# Reading a minibinder interface on a glyoxalase-like protein

The target is a glyoxalase-like domain-containing protein from Actinomycetes: MREHPSEPVLDHVVLAARRHEDIDEQLAELGLTAGSGRVIPGAGLSNVVVAIGSQLLEIHYPDGSPVAEGAPPYASLQRKALAANPGTTLAPVAWVVRYGTEDALRAASERAGYPVVAVPAEPPNNAPYLMGAFGAAFDRPWLPMFIHWTNAPHMPPTLADDHGRKPNAGWLGLDVSAPDDAILGWCGGEPAGVRVESGNAGPLRVWLHRDGAEPKAIGLPPTIR

The starting binder has 87 residues: MRVSYLALFLAYLQQRLRILKKGGGSPEEIRELRRALKKFEEEAKRELEEAREKMESSSSSSDVEPKAKNLARLIAEAKKLLEEIDR

In silico complex, binder last:
């Protein structure tokens, strides 16, 4: 199926973990290989990054570092997600949609009333991108942030550039609880890869899809049988 | 520190300023935002100094020079926001 550059597409999903070991266990269970993680300065969190096809799974965990005064409230958002999902190993937190052109990203951001932020490359690991609607999810967790990758290779080029590794096979799906038409109005279209249920809870379930296999939920504890 | 994260951090502070000016934020909220911007500036300057030291000690500056440029830009932007708070 051919994507139109102006249409929103699920780019990545943010998950919360209580401990790094929970991430390791989930990735091993799913047969996924992670890229290099990063400290999120001033947020009290570190992350693990997992490239899956042209999409990204970003998993945050508390690392004991201090939270900077005035920092974006990632830690609070993570704690809320975990508290709302006591039976999960990883809890869904937030999500990001991709636009294939700068013009589409800027149009979506203008509609949302948020500035566009140019995020520079930080060689060798990061690719440059434009970000829109940063911060919307802190108050309205059902709304995605916006991204446009400004250079080839696409997301996630830092893992491929740094180590020459191929992304894991597959693609992500996401179920989101949102007010009727809120995501459609926000994104200017229905994001590919996203299923919406009525509500206001935000991201509900994250799926790993692979050719020839049943979809697998990401973040649930293993079934003991 | 990651320049990408600092860019997003500054964008968040800028959005907070925009909201507070629109809604007539309290003096306490404005003081808190000013403190956050000053701490951001301190952190970004520390990172810039570290980047410049690495440039001096390395024969290859191709990875570090863009970081220093972007940090200087973020610092300049933070200073503009601080001036805007004071009107």
């Amino acid at each position: 199926m051919r994507e139109h550059p102006s249409e929103p597409v699920l780019d990545h999903v943010v998950l919360a973990a209580r401990r790094h070991e929970d991430i390791d266990e989930q990735l091993a269970e799913l047969g996924l290989t992670a890229g290099s993680g990063r400290v999120i300065p001033g947020a009290g969190l570190s992350n693990v990054v997992v490239a899956i096809g042209s999409q990204l799974l970003e998993i945050h965990y508390p690392d004991g570092s201090p939270v900077a005064e005035g920092a974006p409230p990632y830690a609070s958002l993570q704690r809320k997600a975990l508290a709302a999902n006591p039976g999960t190993t990883l809890a869904p937190v937030a999500w990001v949609v991709r636009y294939g052109t700068e013009d589409a990203l800027r149009a979506a951001s203008e509609r949302a009333g948020y500035p566009v932020v140019a995020v520079p490359a930080e060689p060798p690991n990061n690719a440059p991108y434009l970000m829109g609607a940063f911060g919307a999810a802190f108050d309205r967790p059902w709304l995605p942030m916006f991204i446009h990758w400004t250079n080839a290779p696409h997301m996630p080029p830092t893992l491929a550039d740094d180590h020459g590794r191929k992304p894991n096979a597959g693609w992500l799906g996401l179920d989101v609880s949102a007010p009727d038409d809120a995501i459609l109005g926000w994104c200017g279209g229905e994001p590919a890869g996203v299923r919406v249920e009525s509500g206001n809870a935000g991201p509900l379930r994250v799926w790993l899809h692979r050719d020839g296999a049943e979809p697998k939920a990401i973040g649930l504890p293993p079934t003991i049988r | 520190m990651r320049v990408s994260y600092l860019a997003l951090f500054l964008a968040y502070l800028q959005q907070r300023l925009r909201i507070l000016k629109k809604g007539g934020g309290s003096p306490e909220e404005i003081r808190e935002l000013r403190r956050a911007l000053k701490k951001f500036e301190e952190e970004a300057k520390r990172e810039l100094e570290e980047a410049r030291e690495k440039m001096e000690s390395s024969s290859s500056s191709s990875d570090v020079e863009p970081k220093a440029k972007n940090l200087a830009r973020l610092i300049a932007e933070a200073k503009k926001l601080l001036e805007e708070i004071d009107r």

The binder's first helix lies across a largely nonpolar site: target strand residues V117, V119 and M131, the aromatics F134 and F138, and loops around P41 and A68–P73. Its second helix reaches target E69, and its third reaches target P120 and E122.

All structures and binding outcomes here are computer predictions, not measurements. Each mutant is compared with the parent sequence, the best design so far. Mutated positions belong to the binder, and target residues are marked as such.

## 1. L8→N/Y12→F/R18→M/A36→T

Problem: L8 rests on target V119, M131 and F134, and Y12 on target A71–P73, F134 and F138. R18 and A36 only graze the surface. What happens when all four change?

Solution: Predicted affinity is much lower, with no reliable bound structure. Polar asparagine may suit the greasy patch poorly, though any of the four could contribute.

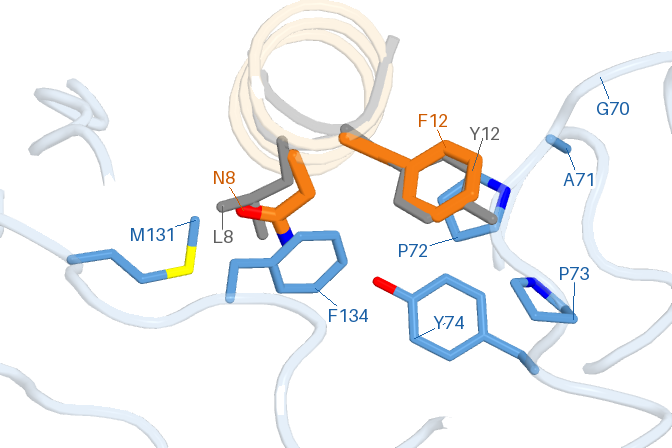
Y12→F and L8→N near target P72, M131 and F134, with old side chains gray, new ones orange and target residues blue. Each close-up shows one of several predicted models, with close polar atoms joined by dashes; the text goes by what most predictions agree on, which may be fewer bonds.

## 2. A7→G/A11→R/D63→P

Problem: A7 skims target V117, A118 and P120, A11 sits against target V117, and D63 makes no lasting contact. How does this trio fare?

Solution: The complex becomes uncertain and predicted affinity falls sharply. Glycine and proline can weaken helices, and arginine may crowd target V117.

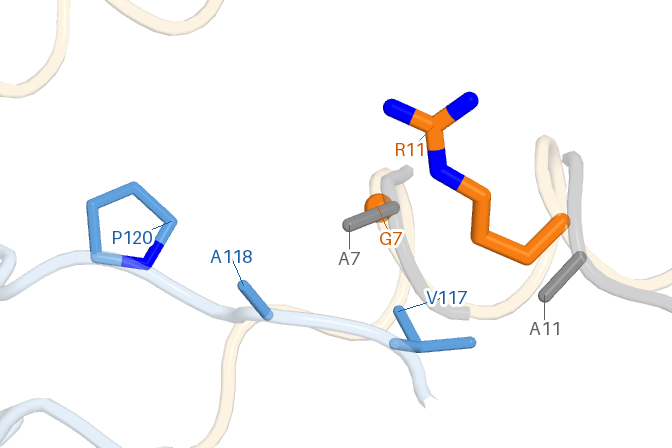
A11→R and A7→G beside target V117, A118 and P120.

## 3. Y12→I/K39→L

Problem: Y12 bridges the target's proline loop and phenylalanines, while K39 brushes target E69. Can aliphatic side chains stand in?

Solution: Predicted affinity is far lower, again without a dependable pose. Since K39 contributes little contact, losing the broad ring at 12 is the likelier cause.

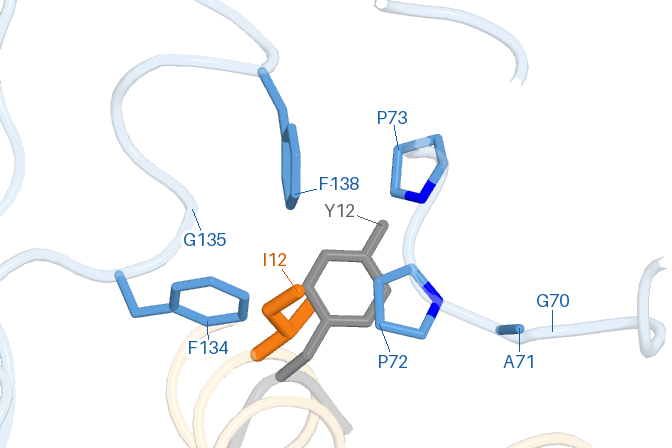
Y12→I near target P72, P73, F134 and F138.

## 4. S4→R/A7→D/L8→I

Problem: S4 and A7 lightly touch the target around V119 and P120, next to L8's nonpolar patch. What do two charges and a leucine isomer do?

Solution: Predicted affinity is lower. R4 hydrogen-bonds to the backbone of target N126 and A127 but approaches the like-charged target R38. I8 loses target V119, and V3 loses its backbone hydrogen bond to target E122. These costs may outweigh the new bonds.

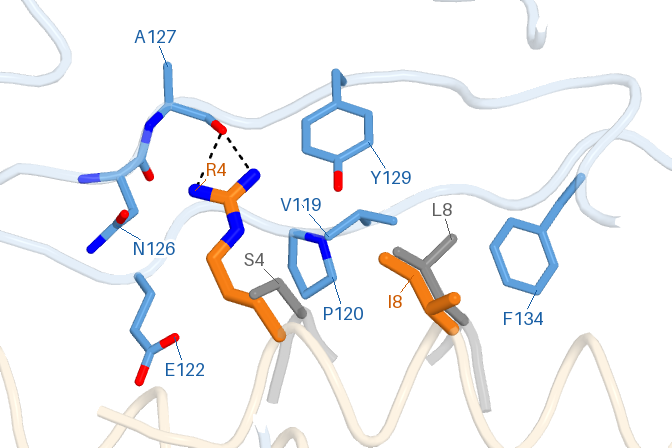
S4→R and L8→I among target V119, E122, N126 and F134.

## 5. Y5→H/A11→E/L13→N/A36→V

Problem: Y5 lies against target I40, P41 and Y74, and A11 against target V117. L13 and A36 skim target G70. Does a more polar first helix matter?

Solution: Predicted affinity is about the same. N13 hydrogen-bonds to target G70's backbone, and E11 and V36 add packing, but H5 loses target Y74 and Y12 loses target F134. Gains and losses plausibly cancel.

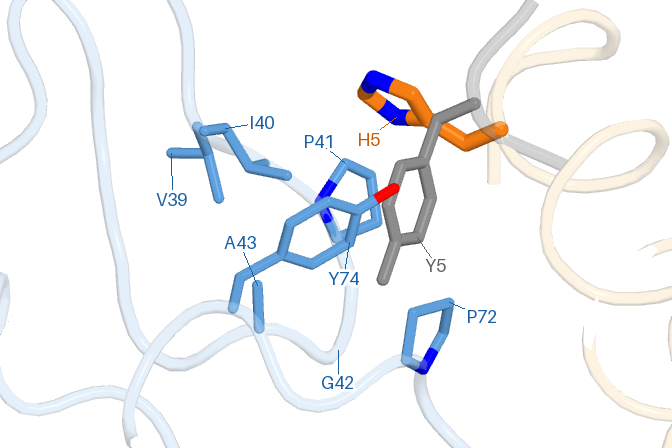
Y5→H near target I40, P41 and Y74.

## 6. Y5→I/L13→F

Problem: What if the ring leaves position 5, beside target P41 and Y74, and one appears at 13, on the fringe of target G70?

Solution: Predicted affinity hardly moves. I5 keeps target I40 and P41, and F13 remains peripheral. The contact with target Y74 looks dispensable.

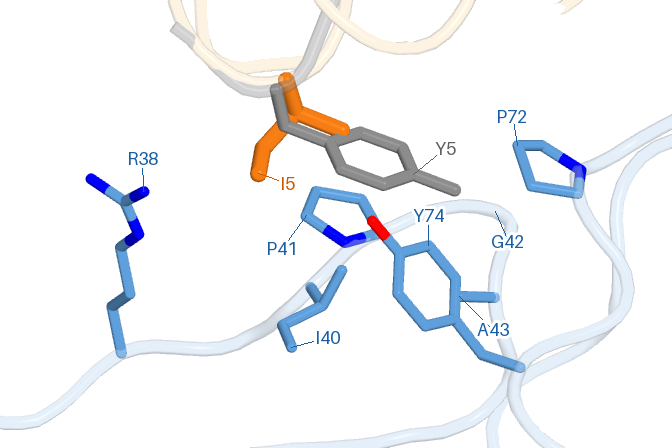
Y5→I near target I40, P41 and Y74.

## 7. Y5→D/N70→W

Problem: Y5 covers target I40, P41 and Y74, while N70, on the third helix, meets target P120. How do an acid and an indole compare?

Solution: Predicted affinity is higher, and this mutant becomes the parent sequence. D5 forms a salt bridge with target R38, and W70 covers target A118 and P120. Charge pairing and added nonpolar contact could both help.

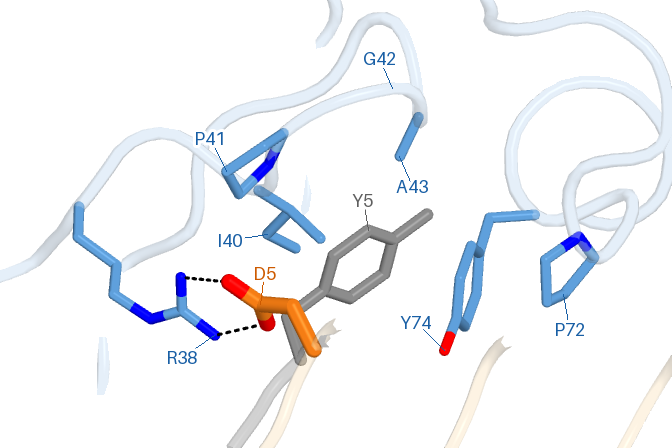
D5 from the Y5→D mutation, with target R38, P41 and Y74.

## 8. R2→L/W70→Y

Problem: R2 lies against target E122 and the like-charged target R38, and W70 on target A118 and P120. What do leucine and tyrosine change?

Solution: Predicted affinity is essentially unchanged, so the parent sequence stays. L2 keeps both neighbours without the repulsion, while Y70 keeps target P120 and hydrogen-bonds to target A118's backbone. Both positions seem to allow some latitude.

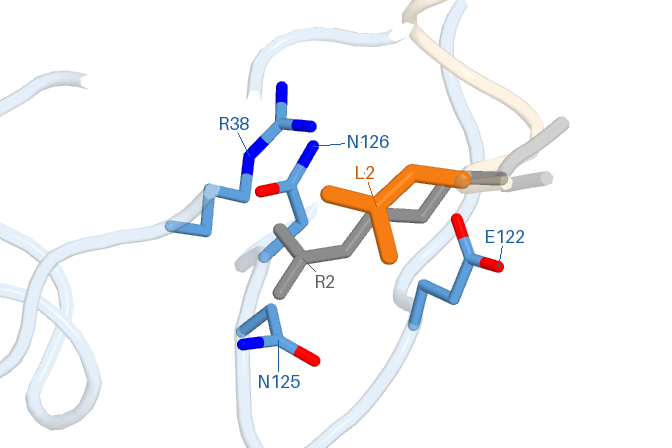
R2→L near target R38 and E122.

## 9. A7→N/L13→W

Problem: A7 just reaches target V117 and A118, and L13 just reaches target G70. What comes of enlarging both?

Solution: Predicted affinity drops. N7 and W13 hydrogen-bond to the backbone of target A118 and G70 respectively, but F9 loses target G70 and Y12 loses target A71. The new bonds may come at the expense of aromatic packing.

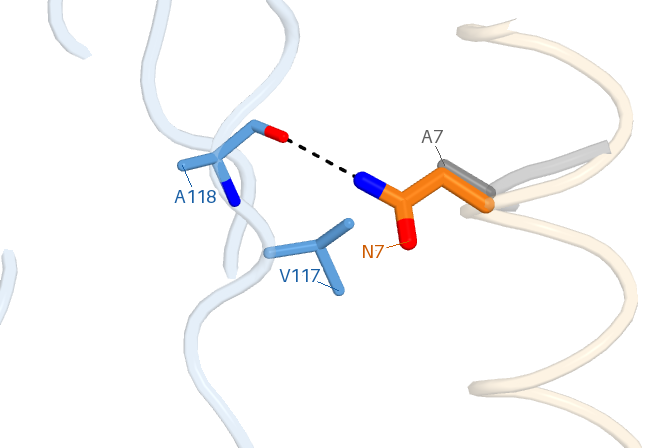
A7→N beside target V117 and A118.

## 10. M1→E/V3→A

Problem: M1 touches target P41. V3 contacts target P120 and E122, with a backbone hydrogen bond to the latter. Do these side chains matter?

Solution: The mutant has lower predicted affinity. E1 makes no stable contact, A3 keeps only the hydrogen bond, and K67's salt bridge to target E122 disappears. Nonpolar packing probably helps seat this end.

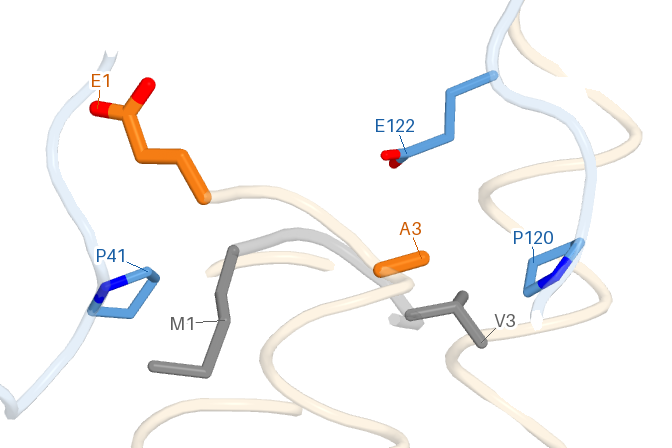
V3→A and M1→E near target P41, P120 and E122.

## 11. L8→F/F9→L/Y12→R/R35→E

Problem: L8 contacts target M131 and F134, F9 and Y12 lie along the target loop around P72, and R35 pairs with target E69. What follows from replacing them together?

Solution: Predicted affinity plunges, and no trustworthy pose emerges. Both rings on the loop are gone, and E35 would face another acid, so several causes are possible.

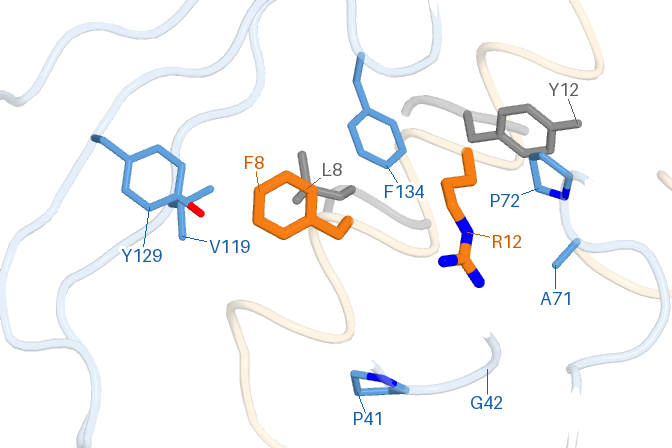
Y12→R and L8→F near target P72, V119 and F134.

## 12. A7→K/Y12→R/Q15→M/A36→S

Problem: Y12 spans target A71–P73, F134 and F138, Q15 touches target Y114, and A7 and A36 are marginal. How does this combination do?

Solution: Predicted affinity is again much lower, with the binder's placement unresolved. Every mutant lacking Y12 has ended this way, which implicates it, although it never changes alone.

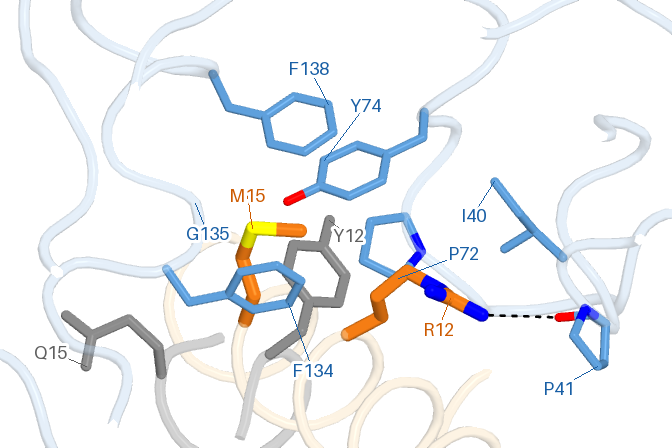
Y12→R and Q15→M near target P72, F134 and F138.

## 13. F9→W/Q15→L/A36→Q/W70→E

Problem: F9 lies on target G70–P72, Q15 on target Y114, and W70 on target A118 and P120, while A36 grazes target E69 and G70. What is the net effect?

Solution: Predicted affinity holds roughly level. W9 adds a hydrogen bond to target G70's backbone, and Q36 settles against the same loop. Possibly offsetting this, L8 loses target M131, Y12 loses target F134, and E70 loses target A118.

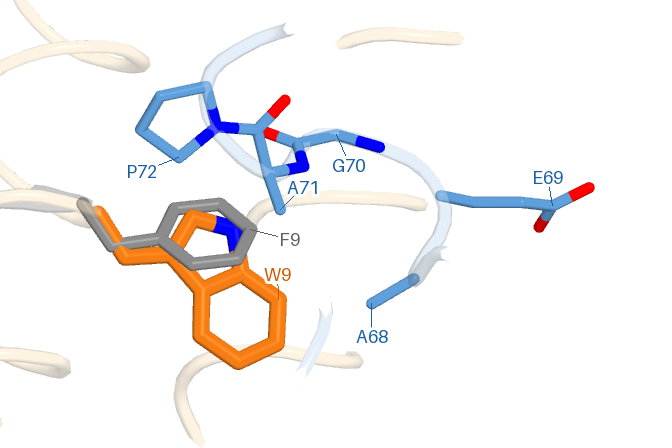
F9→W along target A68–P72.

## 14. S4→G/F9→W/A36→G/P66→F

Problem: S4 touches target V119, F9 lies on target G70–P72, A36 skims that loop, and P66 has no regular partner. What do two glycines and two aromatics bring?

Solution: Predicted affinity rises, giving a new parent sequence. W9 hydrogen-bonds to target G70's backbone and now also reaches target P41, G42 and A68. F66 meets target P120. Tryptophan brought no net gain in mutant 13, so context may matter: G36 perhaps leaves it room, or F66 supplies the gain.

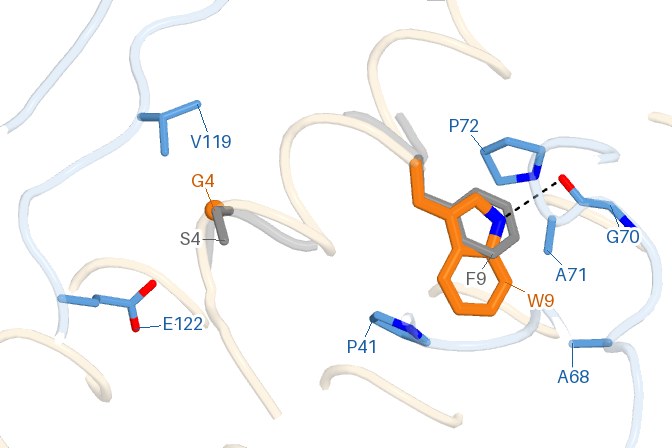
F9→W and S4→G near target P41, G70, P72 and V119.

## 15. R2→N/W9→F

Problem: R2 contacts target R38 and E122, and W9 spans the target's P41 and G70 loops. What happens with asparagine at 2 and phenylalanine back at 9?

Solution: Predicted affinity is far lower. N2 hydrogen-bonds to target E122, but F9 loses target P41, G42 and A68, along with the bond to target G70. Losing the indole is the likelier cause, though N2 may contribute, and earlier parents tolerated F9.

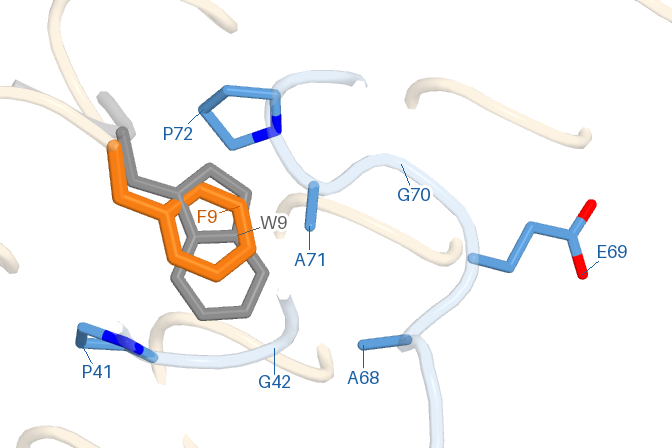
W9→F near target P41, G42, A68 and G70.

## 16. A7→I/S59→I/D63→E

Problem: A7 grazes target V117 and A118, while S59 and D63 have no consistent contact. What do larger side chains do here?

Solution: Predicted affinity is higher, and the mutations are kept. I7 packs against target P120, E63 reaches target P123, and F66 extends to target A121 and E122. I59 stays clear. Fuller coverage of this proline-rich loop may explain the gain.

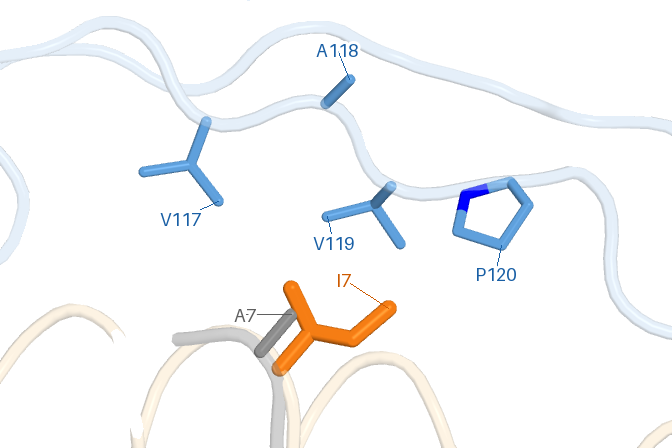
A7→I beside target V117–P120.

## What this target wants

The best design overall is mutant 16: MRVGDLILWLAYLQQRLRILKKGGGSPEEIRELRRGLKKFEEEAKRELEEAREKMESSISSSEVEFKAKWLARLIAEAKKLLEEIDR

It carries S4→G/Y5→D/A7→I/F9→W/A36→G/S59→I/D63→E/P66→F/N70→W. Its modelled interface is confident, and its predicted affinity is far higher than the starting binder's.

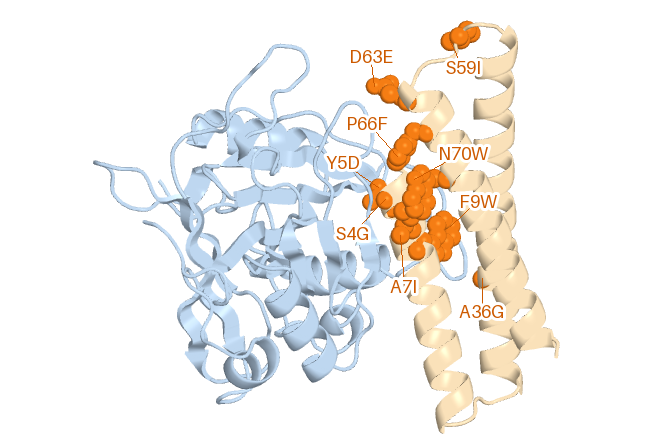
The final complex, with the target pale blue, the binder pale orange and side chains that differ from the start as orange spheres.

The predictions favor a nonpolar face on the first helix: leucine at 8 against target V117, V119, M131 and F134, tryptophan at 9 between the target's P41 and G70 loops, and tyrosine at 12 across target A71–P73, F134 and F138. They also favor covering target P120–P123 with V3, I7 and aromatics at 66 and 70. At the edges, D5 and R35 complement target R38 and E69.

The same predictions argue against replacing L8 or Y12, shrinking W9, trimming the N-terminal packing, or putting polar residues at 7. Extra hydrogen bonds do not appear to repay lost packing. Because mutations always come in groups, each of these preferences remains an inference.